# Minibinder variants against a Pseudomonas Ig-like domain protein

The target was a bacterial Ig-like domain-containing protein from Pseudomonas, and the sequence used may represent just one domain of it.

Target sequence: MSTPDEQNTQPAPPTITLPEEGSTTGPATLLLGSGIPGALVQVWNIENTHSLGDGQVSANGRWAFSISGAQFPGPQGIRAHQMWEGITSEWSEERKYTVRLRPAIDVPVIIEPQEGAKVDAVPVFSGNVTQATGLVNIFDLDTGLEIARANVDSTRQWRTQVTQPLPAGQYRTSAVHNIDGKNSDWGRVRTFTVTVNSKT

Starting minibinder (75 residues): MKLTREFKLYVIFAAEDKATESQLNEMYDIADMGLTRKEFRKAIKKTSVPDDVKEELLNFLDRLWKHYGYTDEDD

Predicted starting complex, target first:
Amino acid sequence: MSTPDEQNTQPAPPTITLPEEGSTTGPATLLLGSGIPGALVQVWNIENTHSLGDGQVSANGRWAFSISGAQFPGPQGIRAHQMWEGITSEWSEERKYTVRLRPAIDVPVIIEPQEGAKVDAVPVFSGNVTQATGLVNIFDLDTGLEIARANVDSTRQWRTQVTQPLPAGQYRTSAVHNIDGKNSDWGRVRTFTVTVNSKT
Amino acid sequence: MKLTREFKLYVIFAAEDKATESQLNEMYDIADMGLTRKEFRKAIKKTSVPDDVKEELLNFLDRLWKHYGYTDEDD
Repeated sequence: MSTPDEQNTQPAPPTITLPEEGSTTGPATLLLGSGIPGALVQVWNIENTHSLGDGQVSANGRWAFSISGAQFPGPQGIRAHQMWEGITSEWSEERKYTVRLRPAIDVPVIIEPQEGAKVDAVPVFSGNVTQATGLVNIFDLDTGLEIARANVDSTRQWRTQVTQPLPAGQYRTSAVHNIDGKNSDWGRVRTFTVTVNSKT
Repeated sequence: MKLTREFKLYVIFAAEDKATESQLNEMYDIADMGLTRKEFRKAIKKTSVPDDVKEELLNFLDRLWKHYGYTDEDD
């Protein structure tokens, strides 16, 4: 058998879009990029001493997840590879960034929808923040579009509802807390599914 | 010395995705208290947070403490 280069059908490495090269990010480091729909992206620190997690590439070619826990503050180097149909790509180029030690605005926490929830097409988003002011803006990470926003109340809680019905499917969302025009870092990713039996 | 609220919240955030809302609220209440590192550790140990999550969180606390250049004598 002389097909030692079955690996020349090896998938290309995934692309890392966030964190941006040389940027500063929050402790719930949002990892986001592109890859082959259906592939599994795995992210590791550059030293290969620990995994930062994995995520499946959605139908539109985007992947996104937050690390579990909190990334330790200071300089970070990471890289990603993807597995497609049992074949693992080469590693991406190293992505370098810094995790912020003391953010001026803490990230918001999404409480509803719960992780993995099945919801109707106009889900409620709710959660908390650490400062009782400003706005929370919620984004669909696959499209980059804001899908909801909420005012923060005097008890550091917020609640809102999606304004336009969402198509059925799986969603990956994150949020920022905006105070006086300044944004927090990205909050931890929240995943949920809009079911097909929802009214359209 | 007493930890700032912001320092305690950073540490609690390390457990945010591994704790229930009720467990997080217990820890948020602790963050509002004026506590030294030793007192904070003791308070976290008394919560309903699972023991493996407590261990991870308290290890993160100690690493962050040392990152600021503090020692055990600074408690």

The site consisted mostly of loops. Target P27, F72, P73 and L101 offered a nonpolar surface to binder helices 1 and 4. Target strand residues V109, I111 and N128 lay toward binder helix 2 and the loop before it, and the site's charged groups included target D106, R156 and R188.

All structures and effects described here were computed, and none was confirmed by experiment. Each variant was made from, and compared with, the best design at that point, called the working design. Residues belong to the binder unless marked as the target's.

## Helices 1 and 4 along the target loops

R5->D replaced a helix 1 arginine that sat near the like charge of target R156. Compared with the working design, the variant showed about the same predicted affinity and was not kept. D5 made no steady contact, so relieving the repulsion apparently offered little by itself.

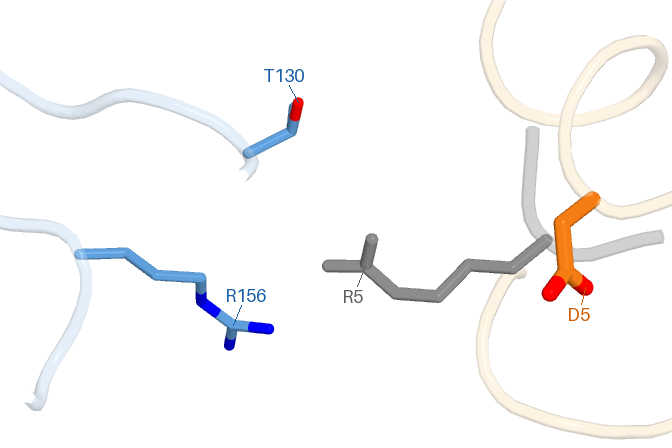
R5->D near target T130 and R156, with the old side chain in gray, the new one in orange and target residues in blue. These views use one predicted model apiece and draw its polar contacts as dashes; the text follows the consensus of the predictions, so the two can differ.

Y68->M changed a helix 4 tyrosine that rested against target L101. The result was a large gain in predicted affinity, and this became the working design. M68 only grazed target P73 and L101, and L64 lost its contact with target F72. Elsewhere, R5 left target R156 for a salt bridge with target D106, E21 gained a hydrogen bond to the backbone of target G127, and D17 lost its salt bridge with target R188. The slimmer, flexible side chain may have let the whole binder settle more favorably.

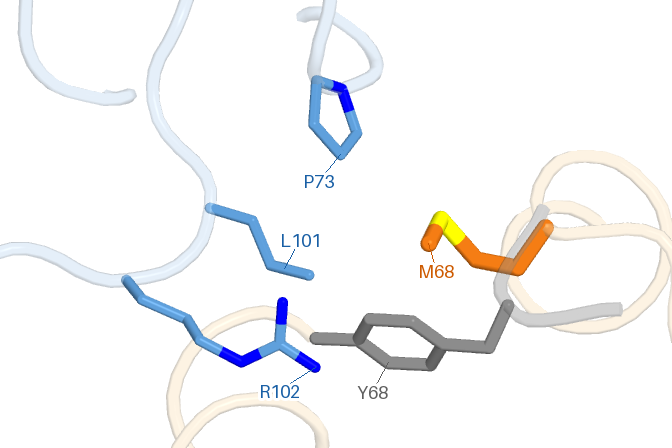
Y68->M beside target P73, L101 and R102.

## Helices 1 and 2 and their connecting loop

E21->D shortened a helix 2 glutamate that touched target I111 and formed hydrogen bonds with target S126, G127 and N128. The modelled interface was far worse than that of the working design. D21 still touched target I111 and hydrogen-bonded to target N128, but its other contacts disappeared, as did those of L24 with target N128 and N25 with target T155. A carboxylate held closer to the backbone may have disturbed how helix 2 sat.

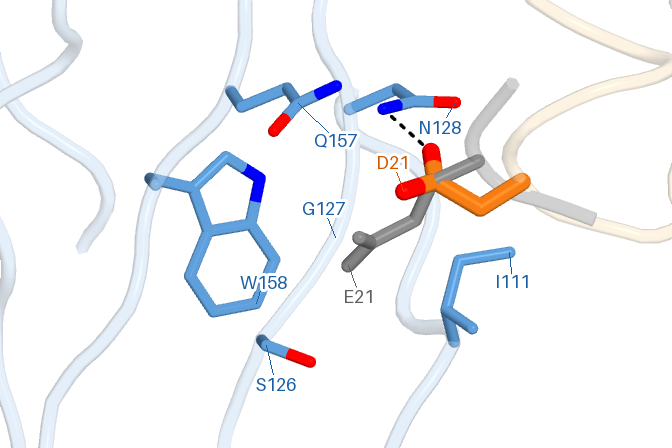
E21->D among target I111, S126, G127 and N128.

Y10->M/Y28->N/D29->N altered three contact residues. Y10 lay against target P27, P73, V99 and L101 and hydrogen-bonded to the backbone of target Q71. In helix 2, Y28 covered target V129 and T130, and D29 formed a salt bridge with target R156. Following these changes, predicted binding was greatly reduced. The binder could not be placed reliably, plausibly because two aromatic contacts and a charge pair were removed together.

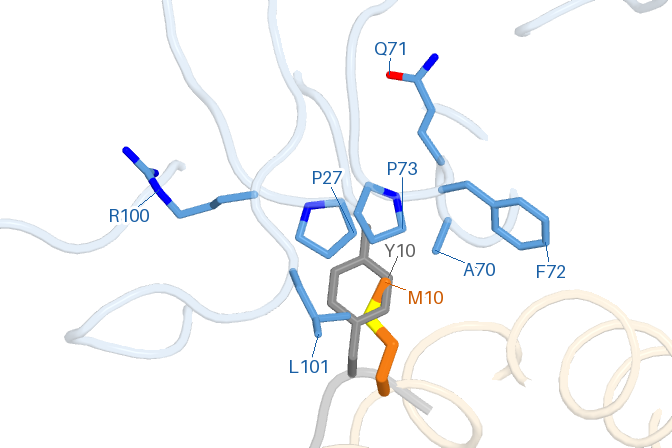
Y10->M with target P27, Q71, P73 and L101.

F13->R/E16->D/W65->H spanned helix 1, the loop after it and helix 4. F13 touched target P27, A28, A70 and R188, E16 touched target V109 and paired with target R188, and W65 had no steady contact. The combination improved predicted binding and was carried forward. R13 lay against target P27 and V107, kept the backbone hydrogen bond to target R188 and added a salt bridge with target D106. D16 retained the glutamate's contacts, H65 stayed off the target, and L64 and H67 gained contact with target F72 and P73, respectively. The new charge pair was a plausible contributor, but none of these changes was tested alone.

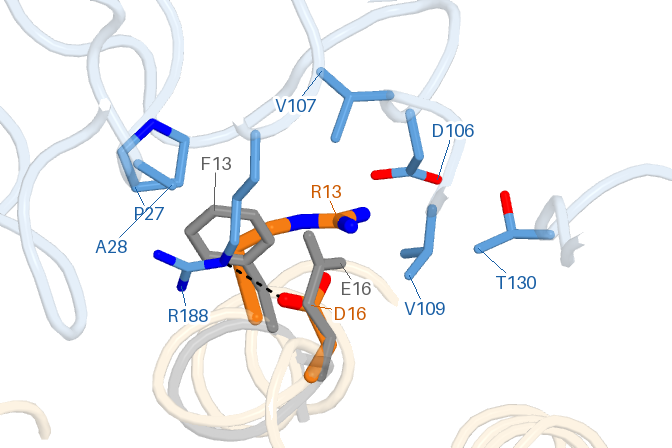
F13->R and E16->D with target P27, D106, V107, V109 and R188.

L9->G/T20->S/E21->S trimmed three side chains. L9 rested on target T130, T20 brushed target I111, and E21 contacted target I111 and N128. Relative to the working design, the variant lost predicted affinity. S21 hydrogen-bonded to target N128 through both backbone and side chain, and S20 remained marginal. G9 no longer reached target T130, and nearby R5, E6 and R13 lost contacts, although other helix 1 residues gained some. Glycine may have loosened that helix, but its share of the loss was not isolated.

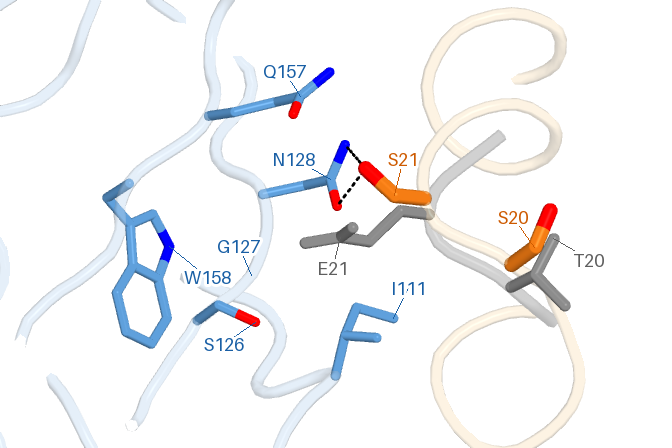
E21->S and T20->S near target I111, S126, G127 and N128.

L9->N put a polar amide in place of the helix 1 leucine that met target T130. This variant showed a large loss in computed affinity. No dependable bound arrangement emerged, which suggested that the position needed leucine's nonpolar bulk, its preference for helices, or both.

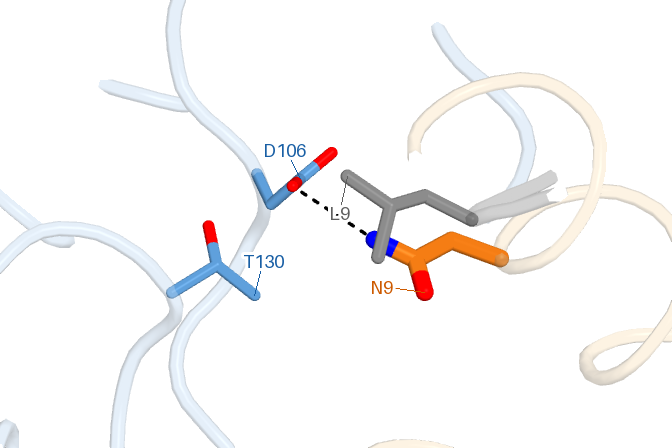
L9->N beside target D106 and T130.

L24->E introduced a charge where helix 2 leaned on target V109 and N128. The predicted interface was much poorer than the working design's. The binder's position became uncertain, probably because burying a carboxylate against valine costs it favorable contact with water.

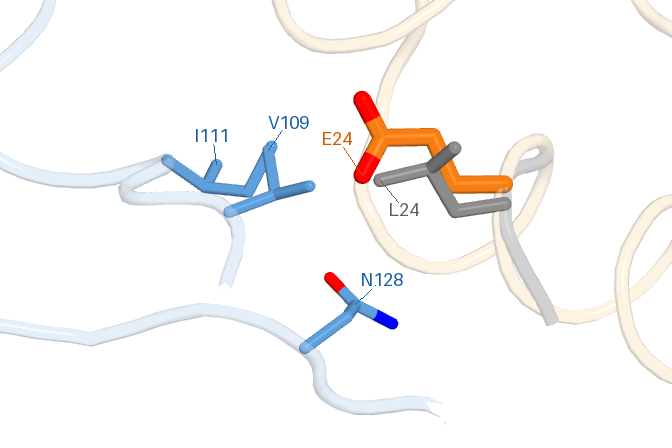
L24->E, overlaid on the earlier design's pose, with target V109, I111 and N128.

## The target's F72 loop and the strands around its I111

H67->Q replaced a helix 4 histidine that lay against target F72 and P73 and hydrogen-bonded to the proline's backbone. After this change, modelled binding was reduced. Q67 still touched target F72 but lost both interactions with target P73, so the ring seemed to fit this loop better than a flexible amide.

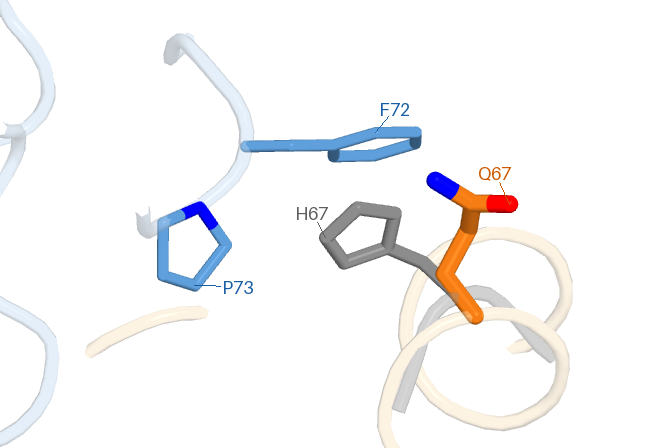
H67->Q beside target F72 and P73.

E21->F/D32->E/E56->P involved E21, which contacted target I111 and N128, D32 in helix 2, which paired with target R156, and E56 in helix 4, which had no steady partner. Together the changes greatly weakened predicted binding. F21 lay against target I111, S126 and G127 without the backbone hydrogen bond to target N128, and E32 lost the salt bridge. P56 made no contact but may have distorted helix 4, where H67 let go of target P73. Any of the three could have contributed.

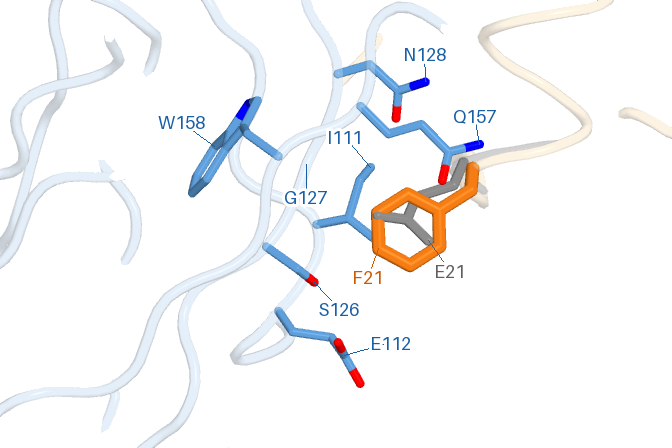
E21->F among target I111, S126, G127 and N128.

Y10->I removed the helix 1 ring that nestled among target P27, P73, V99 and L101, along with its hydrogen bond to the backbone of target Q71. Against the working design, this binder showed a large drop in predicted affinity. It had no trustworthy placement on the target. Hydrophobicity alone was apparently insufficient, as isoleucine lacks tyrosine's reach, flat face and hydroxyl.

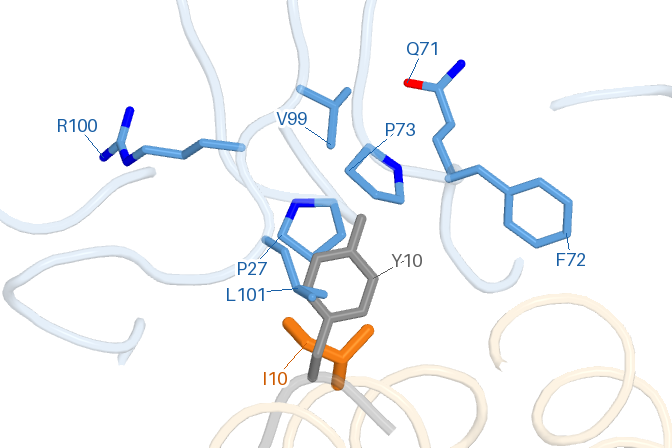
Y10->I with target P27, Q71, P73, V99 and L101.

T4->E/F60->I/H67->W changed a loop threonine with no steady contact and two helix 4 residues: F60, against target A70 and F72, and H67, against target F72 and P73. The computed outcome was a large loss of affinity. E4 gained a salt bridge with target R102, but I60 lost touch with the target, and W67 kept the histidine's packing without its hydrogen bond. R13 and N25 also lost hydrogen bonds. These losses probably outweighed the new charge pair.

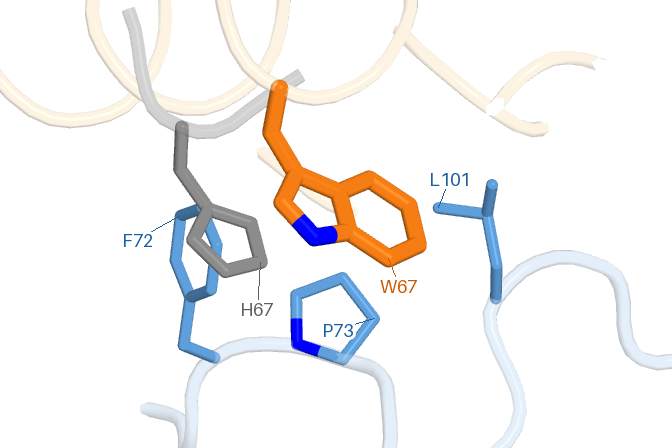
H67->W near target F72, P73 and L101.

L64->V shortened another helix 4 residue facing target F72 and P73. The modelled interface fell far below that of the working design. V64 kept both partners, so the local contacts did not explain the result. Farther away, R5 and L9 lost target T130 and N25 lost target T155, perhaps because the beta-branched valine altered how the helices sat.

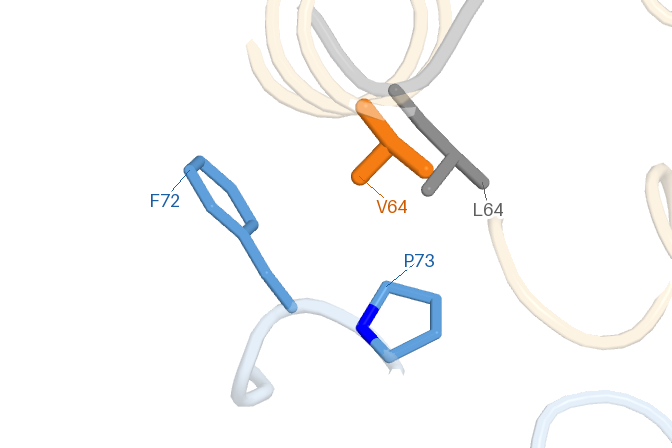
L64->V beside target F72 and P73.

A19->I enlarged a residue in the loop before helix 2 that only skimmed target I111. With this change, predicted binding was sharply reduced. I19 found no steady contact, while E21 lost its hydrogen bond to target N128 and N25 lost those to target T155 and R156. The extra bulk may have reshaped the loop and displaced helix 2.

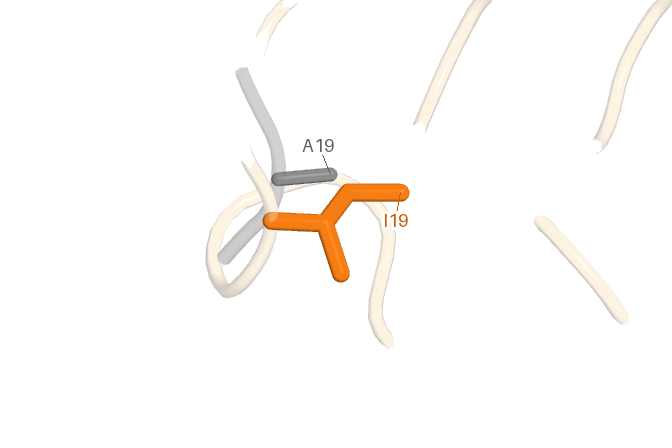
A19->I in the binder loop, with no target residue near enough to be drawn.

A14->L/E21->Q/F60->L affected three helices. A14 lightly touched target G69, A70 and R188, E21 contacted target I111 and N128, and F60 rested on target A70 and F72. The set severely weakened predicted binding. No reliable complex was obtained, leaving the cause unresolved, although crowding at position 14 and loss of the ring at position 60 were both possible.

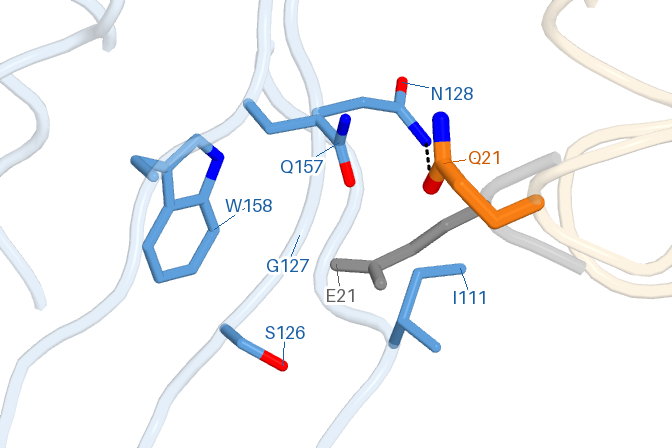
E21->Q near target I111, S126, G127 and N128.

E21->S, this time alone, replaced the glutamate that lay against target I111 and N128 and bonded to the latter through its backbone. Compared with the working design, the variant gained predicted affinity and was adopted. S21 gave up the packing, kept the backbone hydrogen bond and added a side-chain one to target N128. A small, neutral hydroxyl seemed to suit this spot better than either carboxylate. The result also suggested that the earlier loss with L9->G/T20->S/E21->S arose from one or both of the other changes.

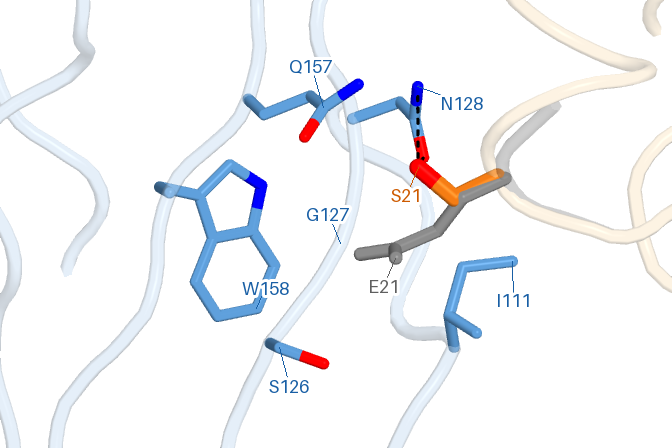
E21->S among target I111, S126, G127 and N128.

R63->K exchanged one long basic residue for another where helix 4 met target F72. The predicted interface was about equal to the working design's, and arginine was retained. K63 also rested on target F72, although L64 lost its contact with that ring. Either side chain could apparently supply the aliphatic stretch for this contact.

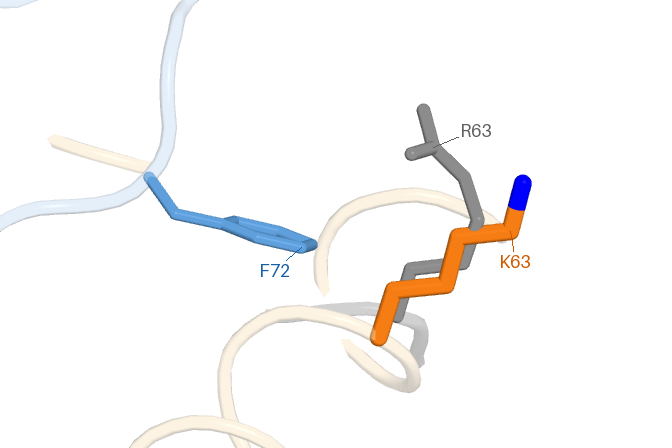
R63->K beside target F72.

## The interface as a whole

The best design carried F13->R/E16->D/E21->S/W65->H/Y68->M. Its predicted binding was far better than that of the start, and its interface was modelled with confidence.

Final sequence: MKLTREFKLYVIRAADDKATSSQLNEMYDIADMGLTRKEFRKAIKKTSVPDDVKEELLNFLDRLHKHMGYTDEDD

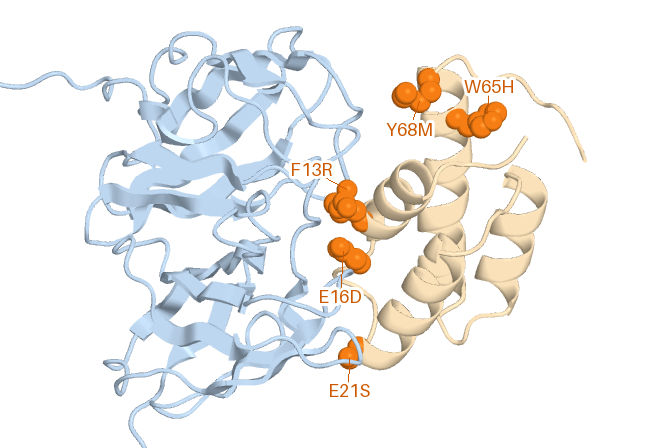
The final complex, with the target in pale blue, the binder in pale orange and side chains that differ from the start as orange spheres.

On the target's nonpolar loops, the predictions favored a tyrosine at binder position 10, packing among target P27, P73 and L101 while hydrogen-bonding to the backbone of target Q71. Around target F72 and P73, they preferred leucine at 64, histidine at 67 and methionine over tyrosine at 68, while position 63 accepted arginine or lysine. Leucines at 9 and 24 suited target T130 and V109, respectively, and a small neutral serine at 21 suited target N128, supported by the hydrogen bonds of N25.

The favored design also matched the target's charges, with R13 against target D106, D16 against target R188, and D29 and D32 against target R156. These positions, like the aromatic Y28 and F60, were changed only in combinations, so their individual worth remained uncertain.

The predictions argued against a polar amide at 9, a charge at 24, aspartate at 21, branched bulk at 19, valine at 64 and an aliphatic replacement for Y10. Overall, they favored side chains that preserved nonpolar packing on the target loops while keeping helix 2 hydrogen-bonded to target N128 and T155.